# A nanobody against a Ruminococcus excisionase-family protein

The surface covered by this nanobody combined hydrophobic side chains, mostly from helices, with acidic loop residues and a short strand near the end of the chain. It belonged to the target, a DNA binding domain-containing protein of the excisionase family from Ruminococcus.

Target sequence: MDDTSEITETEESQPNTNDVYHTMFADYPDIVGAKQLCEMLDLKYRTVCKFVREGKIPRMPHGRKIRVAKIEVINYVLQRAQNKP

Starting nanobody: QGQLVESGGGLVQPGGSLRLSCADAGSTSSIGIMAWYRQAPGKERELVARISSGGTIYYADFVKGRFTISRDNAKSTLYLQMNSLKPEDTAMYYCARFGFEDGRFTLYWGQGTRVTVSA

Modelled complex:
């Protein structure tokens, strides 16, 4: 008789890292300001401003207030990402 | 450094409740952004809930008010209170922490705790 001990492969596939960051920030709007950047990245205001000033996170041109496309925030995170088990 | 350890999973009947815990064994005073994800067999891992370091909370649509995420910063522990459980909630539940360390953004995962909802 066939042995029914055959077990489906483990269900723990590694998640797609891009998808994880998109879902983690799903509730943020497509364009975010400095306060939202601080929340999204868990960084202090001065650090966020430095990243934007240095061009590490591209901002929208013109205007006094920092405005950044969410996709650019996620791209920056991915460029500097480390995924640990 | 951080290591996330989930607990509190188990077998419950539909309509039951469970409280999941996630301890950050390598904790500092700041625990960053934390989240619960789940993964059912053969499916992609999906967000259940997220809490920011400032306390802002997001729930996936399927939660529909049934789950509550919370955090005790003094204990470096994340919780998920799960009520009105359904068979479709059956999955491995993973704790995640997102933070900035040594010039990099690091996403840590726990080992998971299994939740089974069946009659």
């Amino acid at each position: 008789m066939d042995d029914t001990s055959e077990i489906t492969e483990t269900e723990e596939s590694q998640p797609n890292t891009n998808d994880v960051y998109h879902t983690m920030f799903a509730d943020y709007p497509d364009i975010v300001g400095a306060k939202q950047l601080c929340e999204m990245l868990d960084l202090k205001y001065r650090t966020v401003c430095k990243f934007v000033r240095e061009g590490k996170i591209p901002r929208m041109p013109h205007g006094r207030k920092i405005r950044v496309a969410k996709i650019e925030v996620i791209n920056y995170v991915l460029q500097r990402a480390q995924n640990k088990p | 450094q951080g290591q996330l350890v989930e607990s509190g999973g188990g077998l419950v009947q539909p309509g039951g409740s469970l409280r999941l815990s996630c301890a950050d064994a390598g904790s500092t005073s700041s625990i960053g952004i934390m989240a619960w994800y789940r993964q059912a067999p053969g499916k992609e891992r999906e967000l259940v809930a997220r809490i920011s370091s400032g306390g802002t909370i997001y729930y996936a649509d399927f939660v529909k008010g049934r789950f509550t995420i919370s955090r005790d910063n003094a204990k470096s522990t994340l919780y998920l209170q799960m009520n009105s459980l359904k068979p479709e909630d059956t999955a491995m539940y993973y704790c995640a922490r997102f933070g900035f360390e040594d010039g990099r953004f690091t996403l840590y995962w726990g080992q998971g705790t299994r939740v089974t909802v069946s009659a």

Residues are numbered sequentially along each chain, not by an antibody scheme. The binder's third variable loop, CDR3, lay across target residues including Tyr21, Leu41 and Val77, and ran beside the strand from Ala81 to Lys84. CDR1 and CDR2 met the target around Asp27 and Asp42, while the framework covered its Pro15, Val20 and Thr23. All structures and binding outcomes here were computed, and none was measured.

## Round 1: R104D

Arg104 in CDR3 formed a hydrogen bond to the backbone of the target's Ala81. The R104D variant was predicted to engage the target about as strongly as the starting nanobody, which remained the working design.

Aspartate formed a salt bridge with the target's Arg80 instead, while the binder's Phe105 lost its backbone hydrogen bond to that arginine. The gain and losses may have cancelled.

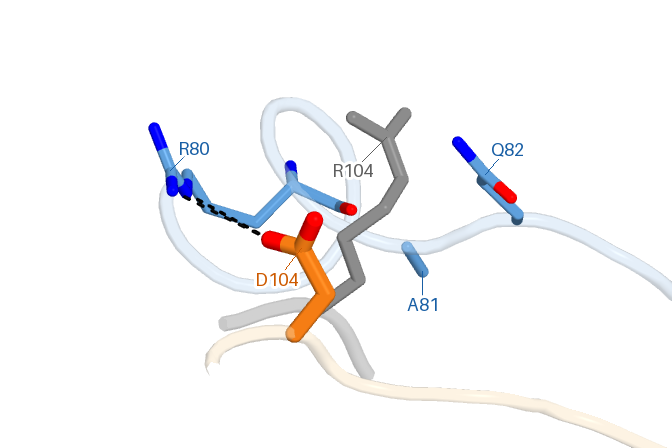
R104D beside target Arg80, Ala81 and Gln82, with the old side chain gray, the new one orange and target residues blue. Each close-up shows one of several predicted models, with close polar atoms joined by dashes; only those that persist from model to model count as bonds in the text.

## Round 2: F98M

Phe98 in CDR3 rested against the target's Tyr21, Met24, Phe25 and Val77. By the predictions, F98M was likely a setback, and it was dropped.

Methionine still reached Tyr21 and Phe25, but not Met24 or Val77. A slender, flexible chain probably filled this broad hydrophobic patch less well than a ring.

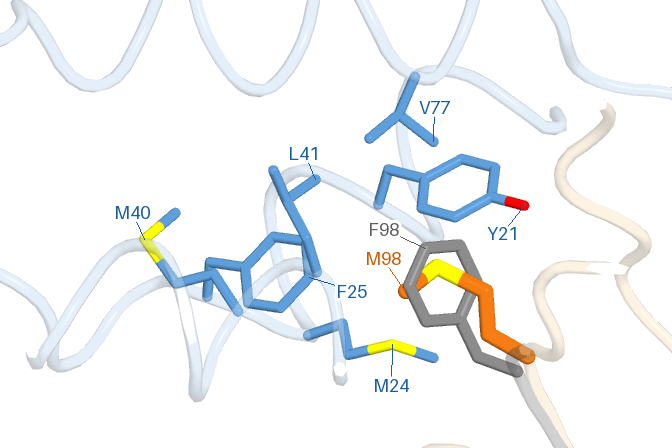
F98M among target Tyr21, Met24, Phe25 and Val77.

## Round 3: T106V

Thr106 in CDR3 leaned on the target's Lys84. The T106V variant's modelled binding roughly paralleled that of the working design, so threonine stayed.

Valine kept the Lys84 contact, although the binder's Leu107 lost a backbone hydrogen bond to the target's Gln82. Valine shares threonine's branched shape, suggesting that the hydroxyl mattered little at this stage.

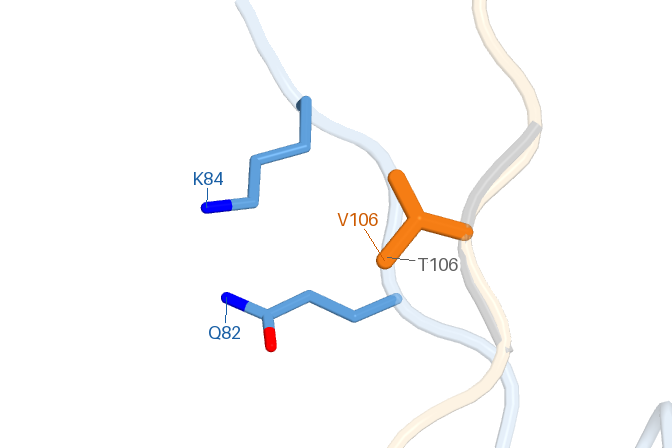
T106V beside target Gln82 and Lys84.

## Round 4: L107A

Leu107 in CDR3 touched the target's Val20 and Tyr21, while its backbone paired with Gln82 and Lys84. With L107A, predicted binding improved, and the variant became the working design.

Alanine kept the backbone pairing but gave up the side-chain contacts. The binder's Phe98 now reached the target's Val20, and its Phe100 reached the target's Leu41 and Tyr76. Meanwhile, binder residues Ile33, Tyr37 and Arg50 lost contacts with target Met40, Thr23 and Met24, respectively. Removing bulk may have let the CDR3 rings settle more closely, outweighing those losses.

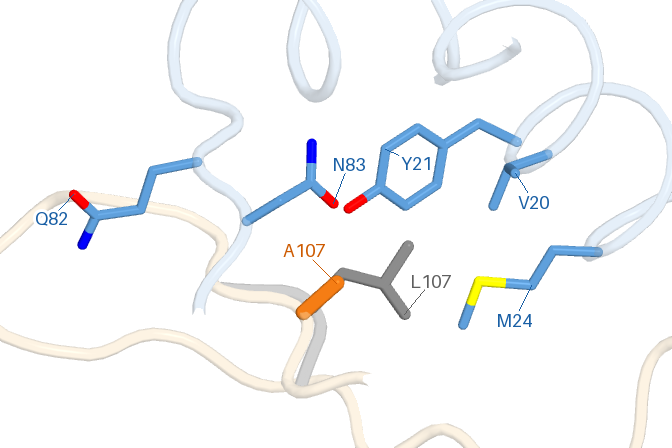
L107A near target Val20, Tyr21, Met24, Gln82 and Asn83.

## Round 5: I33V

Ile33 in CDR1 now sat against the target's Met24 and Asp42. The I33V variant was predicted to engage the target far less strongly than the working design and was discarded.

The variant could not be placed reliably on the target, so there were no new contacts to interpret. Valine is only one carbon smaller. That extra reach may have mattered, but the size of the effect went unexplained.

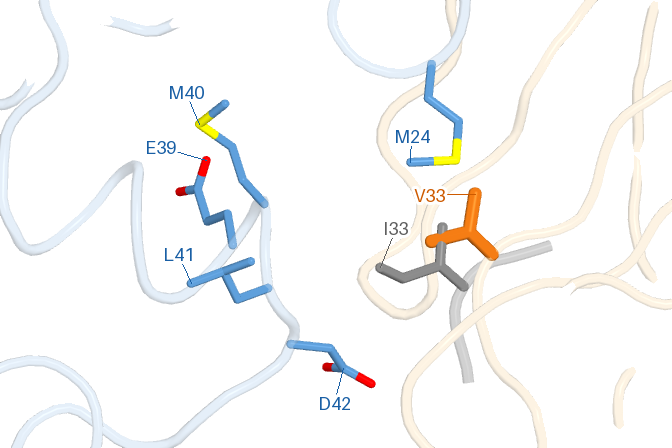
I33V near target Met24, Met40 and Asp42.

## Round 6: T56H

Thr56 in CDR2 was hydrogen-bonded to the target's Glu39. T56H was computed to be an improvement, and it joined L107A in the working design.

Histidine preserved the hydrogen bond and also lay against Glu39. Nearby, the binder's Arg50 and Tyr58 gained contact with the target's Met24 and Ala26, respectively. The imidazole ring probably suited this acidic site because it offered both a hydrogen-bond donor and a wider surface.

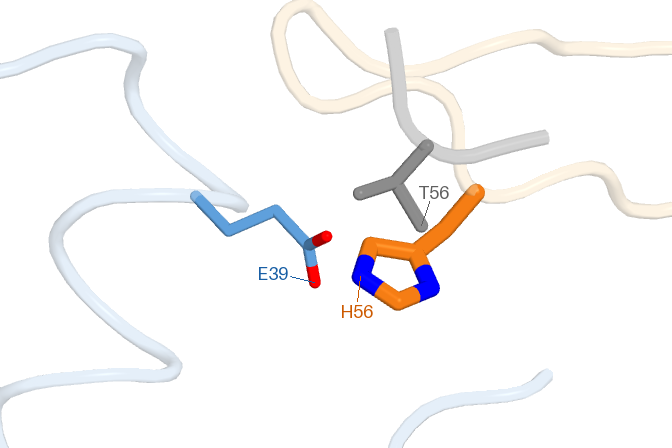
T56H beside target Glu39.

## Round 7: F105M

Phe105 in CDR3 nestled among the target's Tyr21, Met24, Leu41 and Val77, with backbone hydrogen bonds to Arg80 and Gln82. In predicted binding, the F105M variant fell far short of the working design and was not kept.

Methionine lost the Met24 contact and the bond to Arg80. The binder's neighboring Arg104 gained a hydrogen bond to the target's Gln82 but lost those to the backbone of Arg80 and Ala81. The ring seemed both to fill the hydrophobic patch and to hold the loop against the strand.

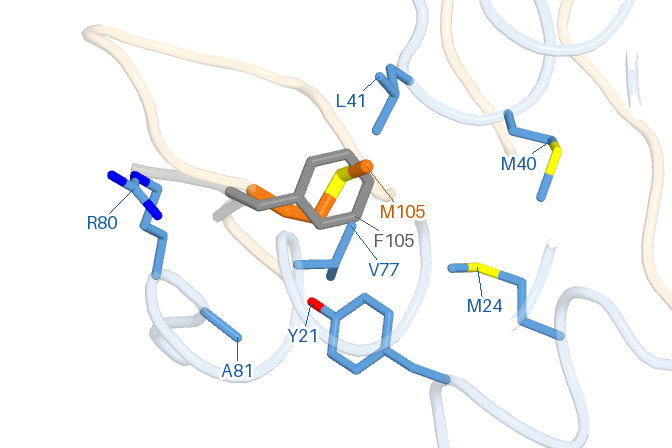
F105M among target Tyr21, Met24, Leu41, Val77 and Arg80.

## Round 8: R104D

The binder's Arg104 now bonded to the backbone of the target's Arg80 and Ala81 and touched Gln82. With R104D in this newer setting, computed binding held about steady, and arginine was retained.

Aspartate again formed a salt bridge with Arg80 and still touched Gln82. The binder's Phe105 gained contact with the target's Arg80, but its Thr106 let go of Gln82. As before, a favorable charge pair apparently only made up for what was lost.

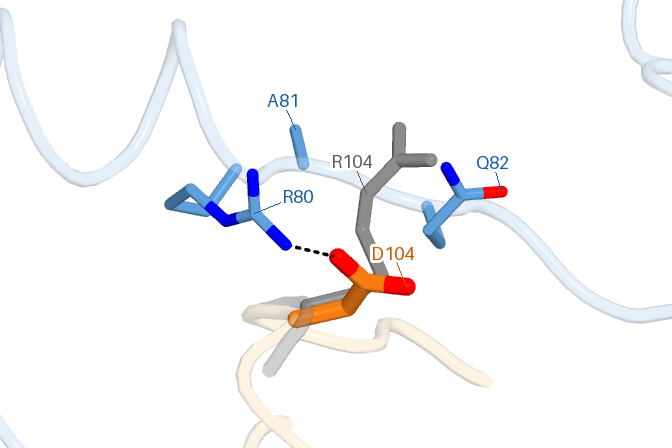
R104D beside target Arg80, Ala81 and Gln82.

## Round 9: F100L

Phe100 in CDR3 pressed against the target's Leu41, Leu43, Phe51 and Tyr76. The modelling marked F100L as a likely setback, so phenylalanine stayed.

Leucine held only Leu43 and Phe51, and a salt bridge between the binder's Glu101 and the target's Lys84 disappeared. Although hydrophobic, leucine was probably too small to span this patch.

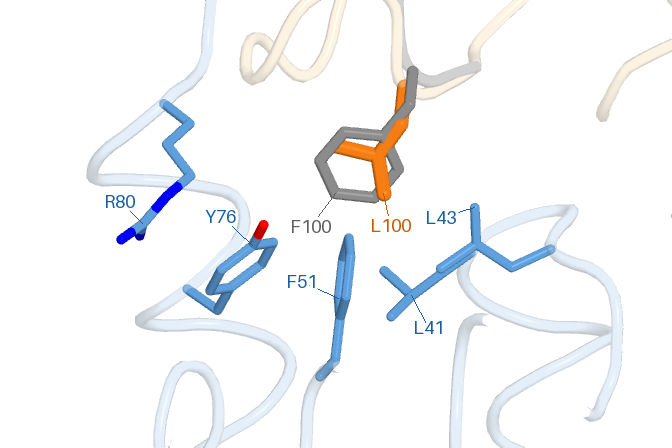
F100L among target Leu41, Leu43, Phe51 and Tyr76.

## Round 10: T106Q

The binder's Thr106 now hydrogen-bonded to the target's Gln82 and lay against both Gln82 and Lys84. The T106Q variant was expected to engage the target much less strongly than the working design and was set aside.

Glutamine kept the hydrogen bond and the Lys84 contact but no longer fitted snugly against Gln82. Binder residues Arg45, Glu101 and Arg104 also lost interactions with target Pro15, Lys84 and Arg80, respectively. Side chains that branch at the beta carbon, as threonine does, favor an extended backbone, so glutamine may have loosened this stretch.

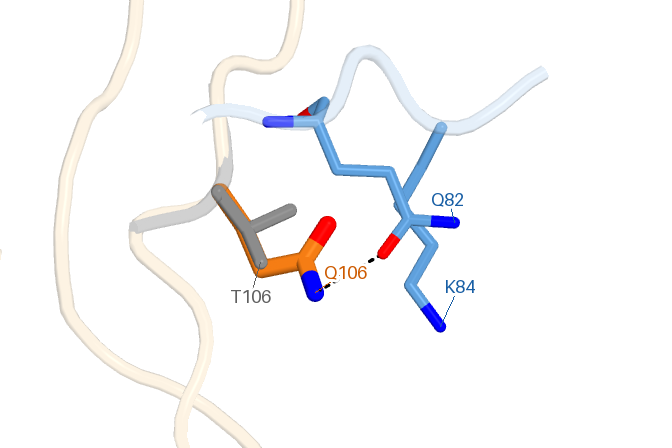
T106Q beside target Gln82 and Lys84.

## Round 11: G32K

Gly32 in CDR1 only grazed the target's Asp42. The G32K variant outperformed the working design in predicted binding, and the change was carried forward with L107A+T56H.

Lysine also made only marginal contact with Asp42, so the contacts did not explain the gain. Longer-range attraction to the acidic surface was a possibility, but no salt bridge appeared.

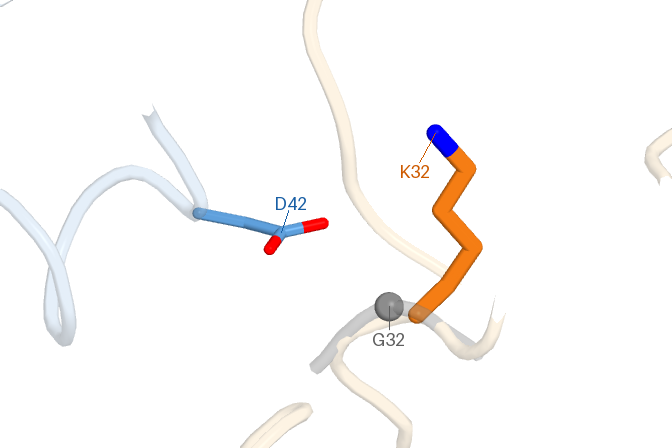
G32K near target Asp42.

## Round 12: S52T

Ser52 in CDR2 rested on the target's Glu39. S52T was likely a wash, according to the prediction, and serine remained.

Threonine made the same contact. Its extra methyl group apparently fitted without adding anything useful.

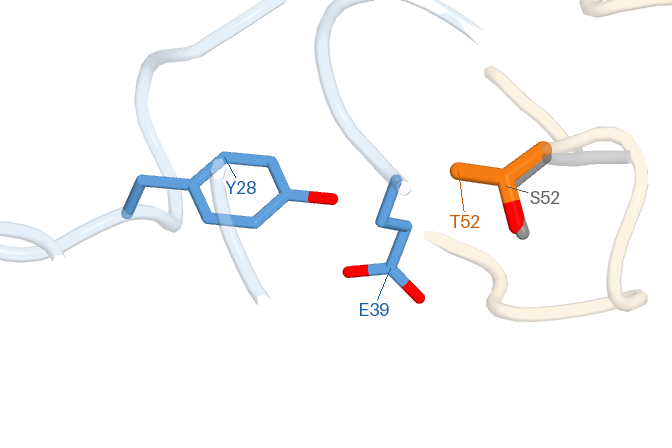
S52T near target Tyr28 and Glu39.

## Round 13: T106S

The binder's Thr106 still touched the target's Gln82 and Lys84, with a hydrogen bond to the former. The T106S variant's computed binding lagged far behind that of the working design, which stayed unchanged.

Serine preserved the hydrogen bond but lost the close fit against both residues. Since valine had been tolerated, albeit in an earlier design, and glutamine had not, the branched shape probably counted for more than hydrogen bonding.

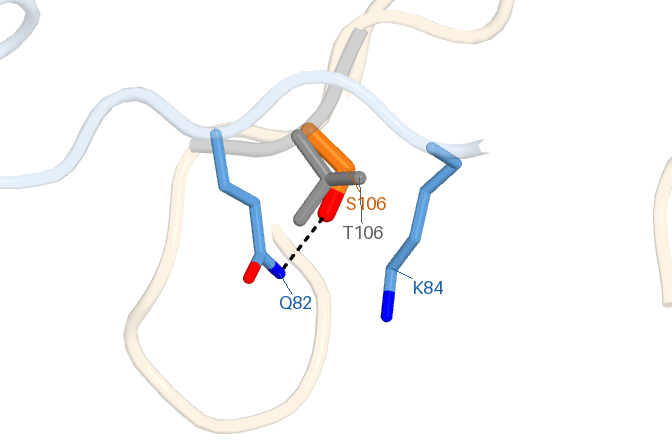
T106S beside target Gln82 and Lys84.

## Round 14: G103N

Gly103 in CDR3 made only glancing contact with the target's Arg80. With G103N, predicted binding stayed about level, and the change was not adopted.

Asparagine likewise just brushed Arg80. There seemed to be room for a modest polar side chain, but little for it to do.

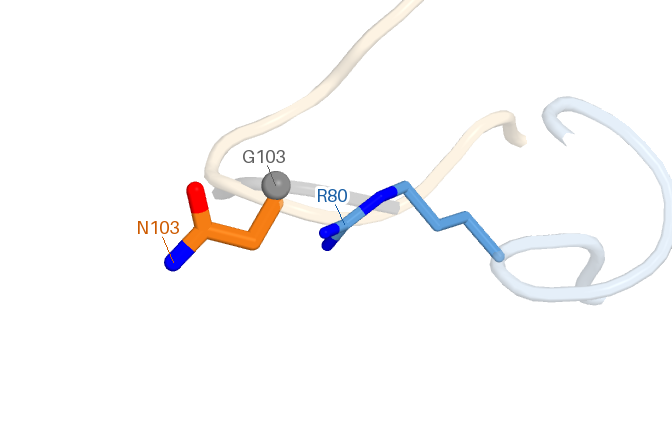
G103N near target Arg80.

## Round 15: G103W

The binder's Gly103, still at the fringe of the target's Arg80, was next replaced by tryptophan. The G103W variant was modelled as engaging the target far less strongly than the working design, so glycine stayed.

Tryptophan merely skimmed the target's Tyr76 and Arg80, which did not account for so large a drop. Given that asparagine was tolerated, the bulky ring may have disturbed the loop's shape.

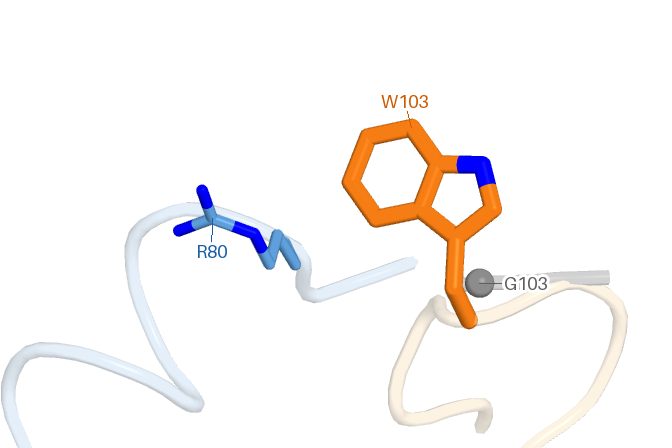
G103W near target Arg80.

## Round 16: F105V

The binder's Phe105 still contacted the target's Tyr21, Met24, Leu41 and Val77 and paired with the backbone of Arg80 and Gln82. F105V was predicted to be a major setback and was rejected.

No dependable bound arrangement emerged. Together with the methionine result, this suggested that the site needed the size and flat shape of the ring as well as its hydrophobicity.

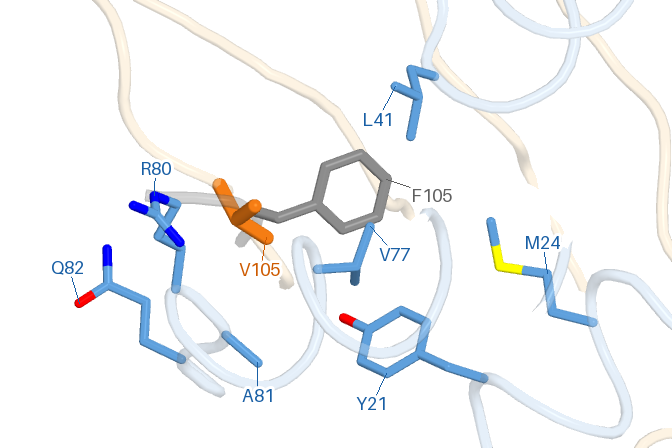
F105V laid onto the earlier design's pose, among target Tyr21, Met24, Leu41 and Val77.

## The final design and what the target wants

The best design carried G32K+T56H+L107A. It was predicted to bind far better than the starting nanobody, and its interface was modelled with confidence.

Final sequence: QGQLVESGGGLVQPGGSLRLSCADAGSTSSIKIMAWYRQAPGKERELVARISSGGHIYYADFVKGRFTISRDNAKSTLYLQMNSLKPEDTAMYYCARFGFEDGRFTAYWGQGTRVTVSA

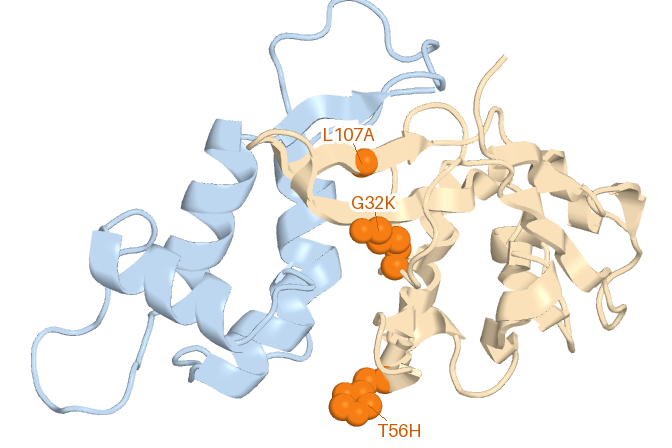
The final complex, with the target pale blue, the binder pale orange and side chains that differ from the start as orange spheres.

The predictions favor aromatic rings at binder positions 98, 100 and 105, covering the target's hydrophobic surface around Tyr21, Met24, Leu41, Phe51 and Val77. They also favor a CDR3 backbone paired with the target's Gln82 and Lys84, with a compact, beta-branched residue at 106 and a small alanine in place of leucine at 107.

On the acidic side, they favor histidine at binder position 56 against the target's Glu39, isoleucine at 33 and, for less clear reasons, lysine at 32. Binder positions 52 and 104 accepted threonine and aspartate, respectively, without evident benefit.

The predictions argue against replacing those phenylalanines with smaller aliphatic side chains, shortening the binder's Ile33, removing the branch at 106 or putting a bulky ring at 103. A new salt bridge or a preserved hydrogen bond was not enough in itself to improve computed binding, so each change is best judged together with what its neighbors gain and lose.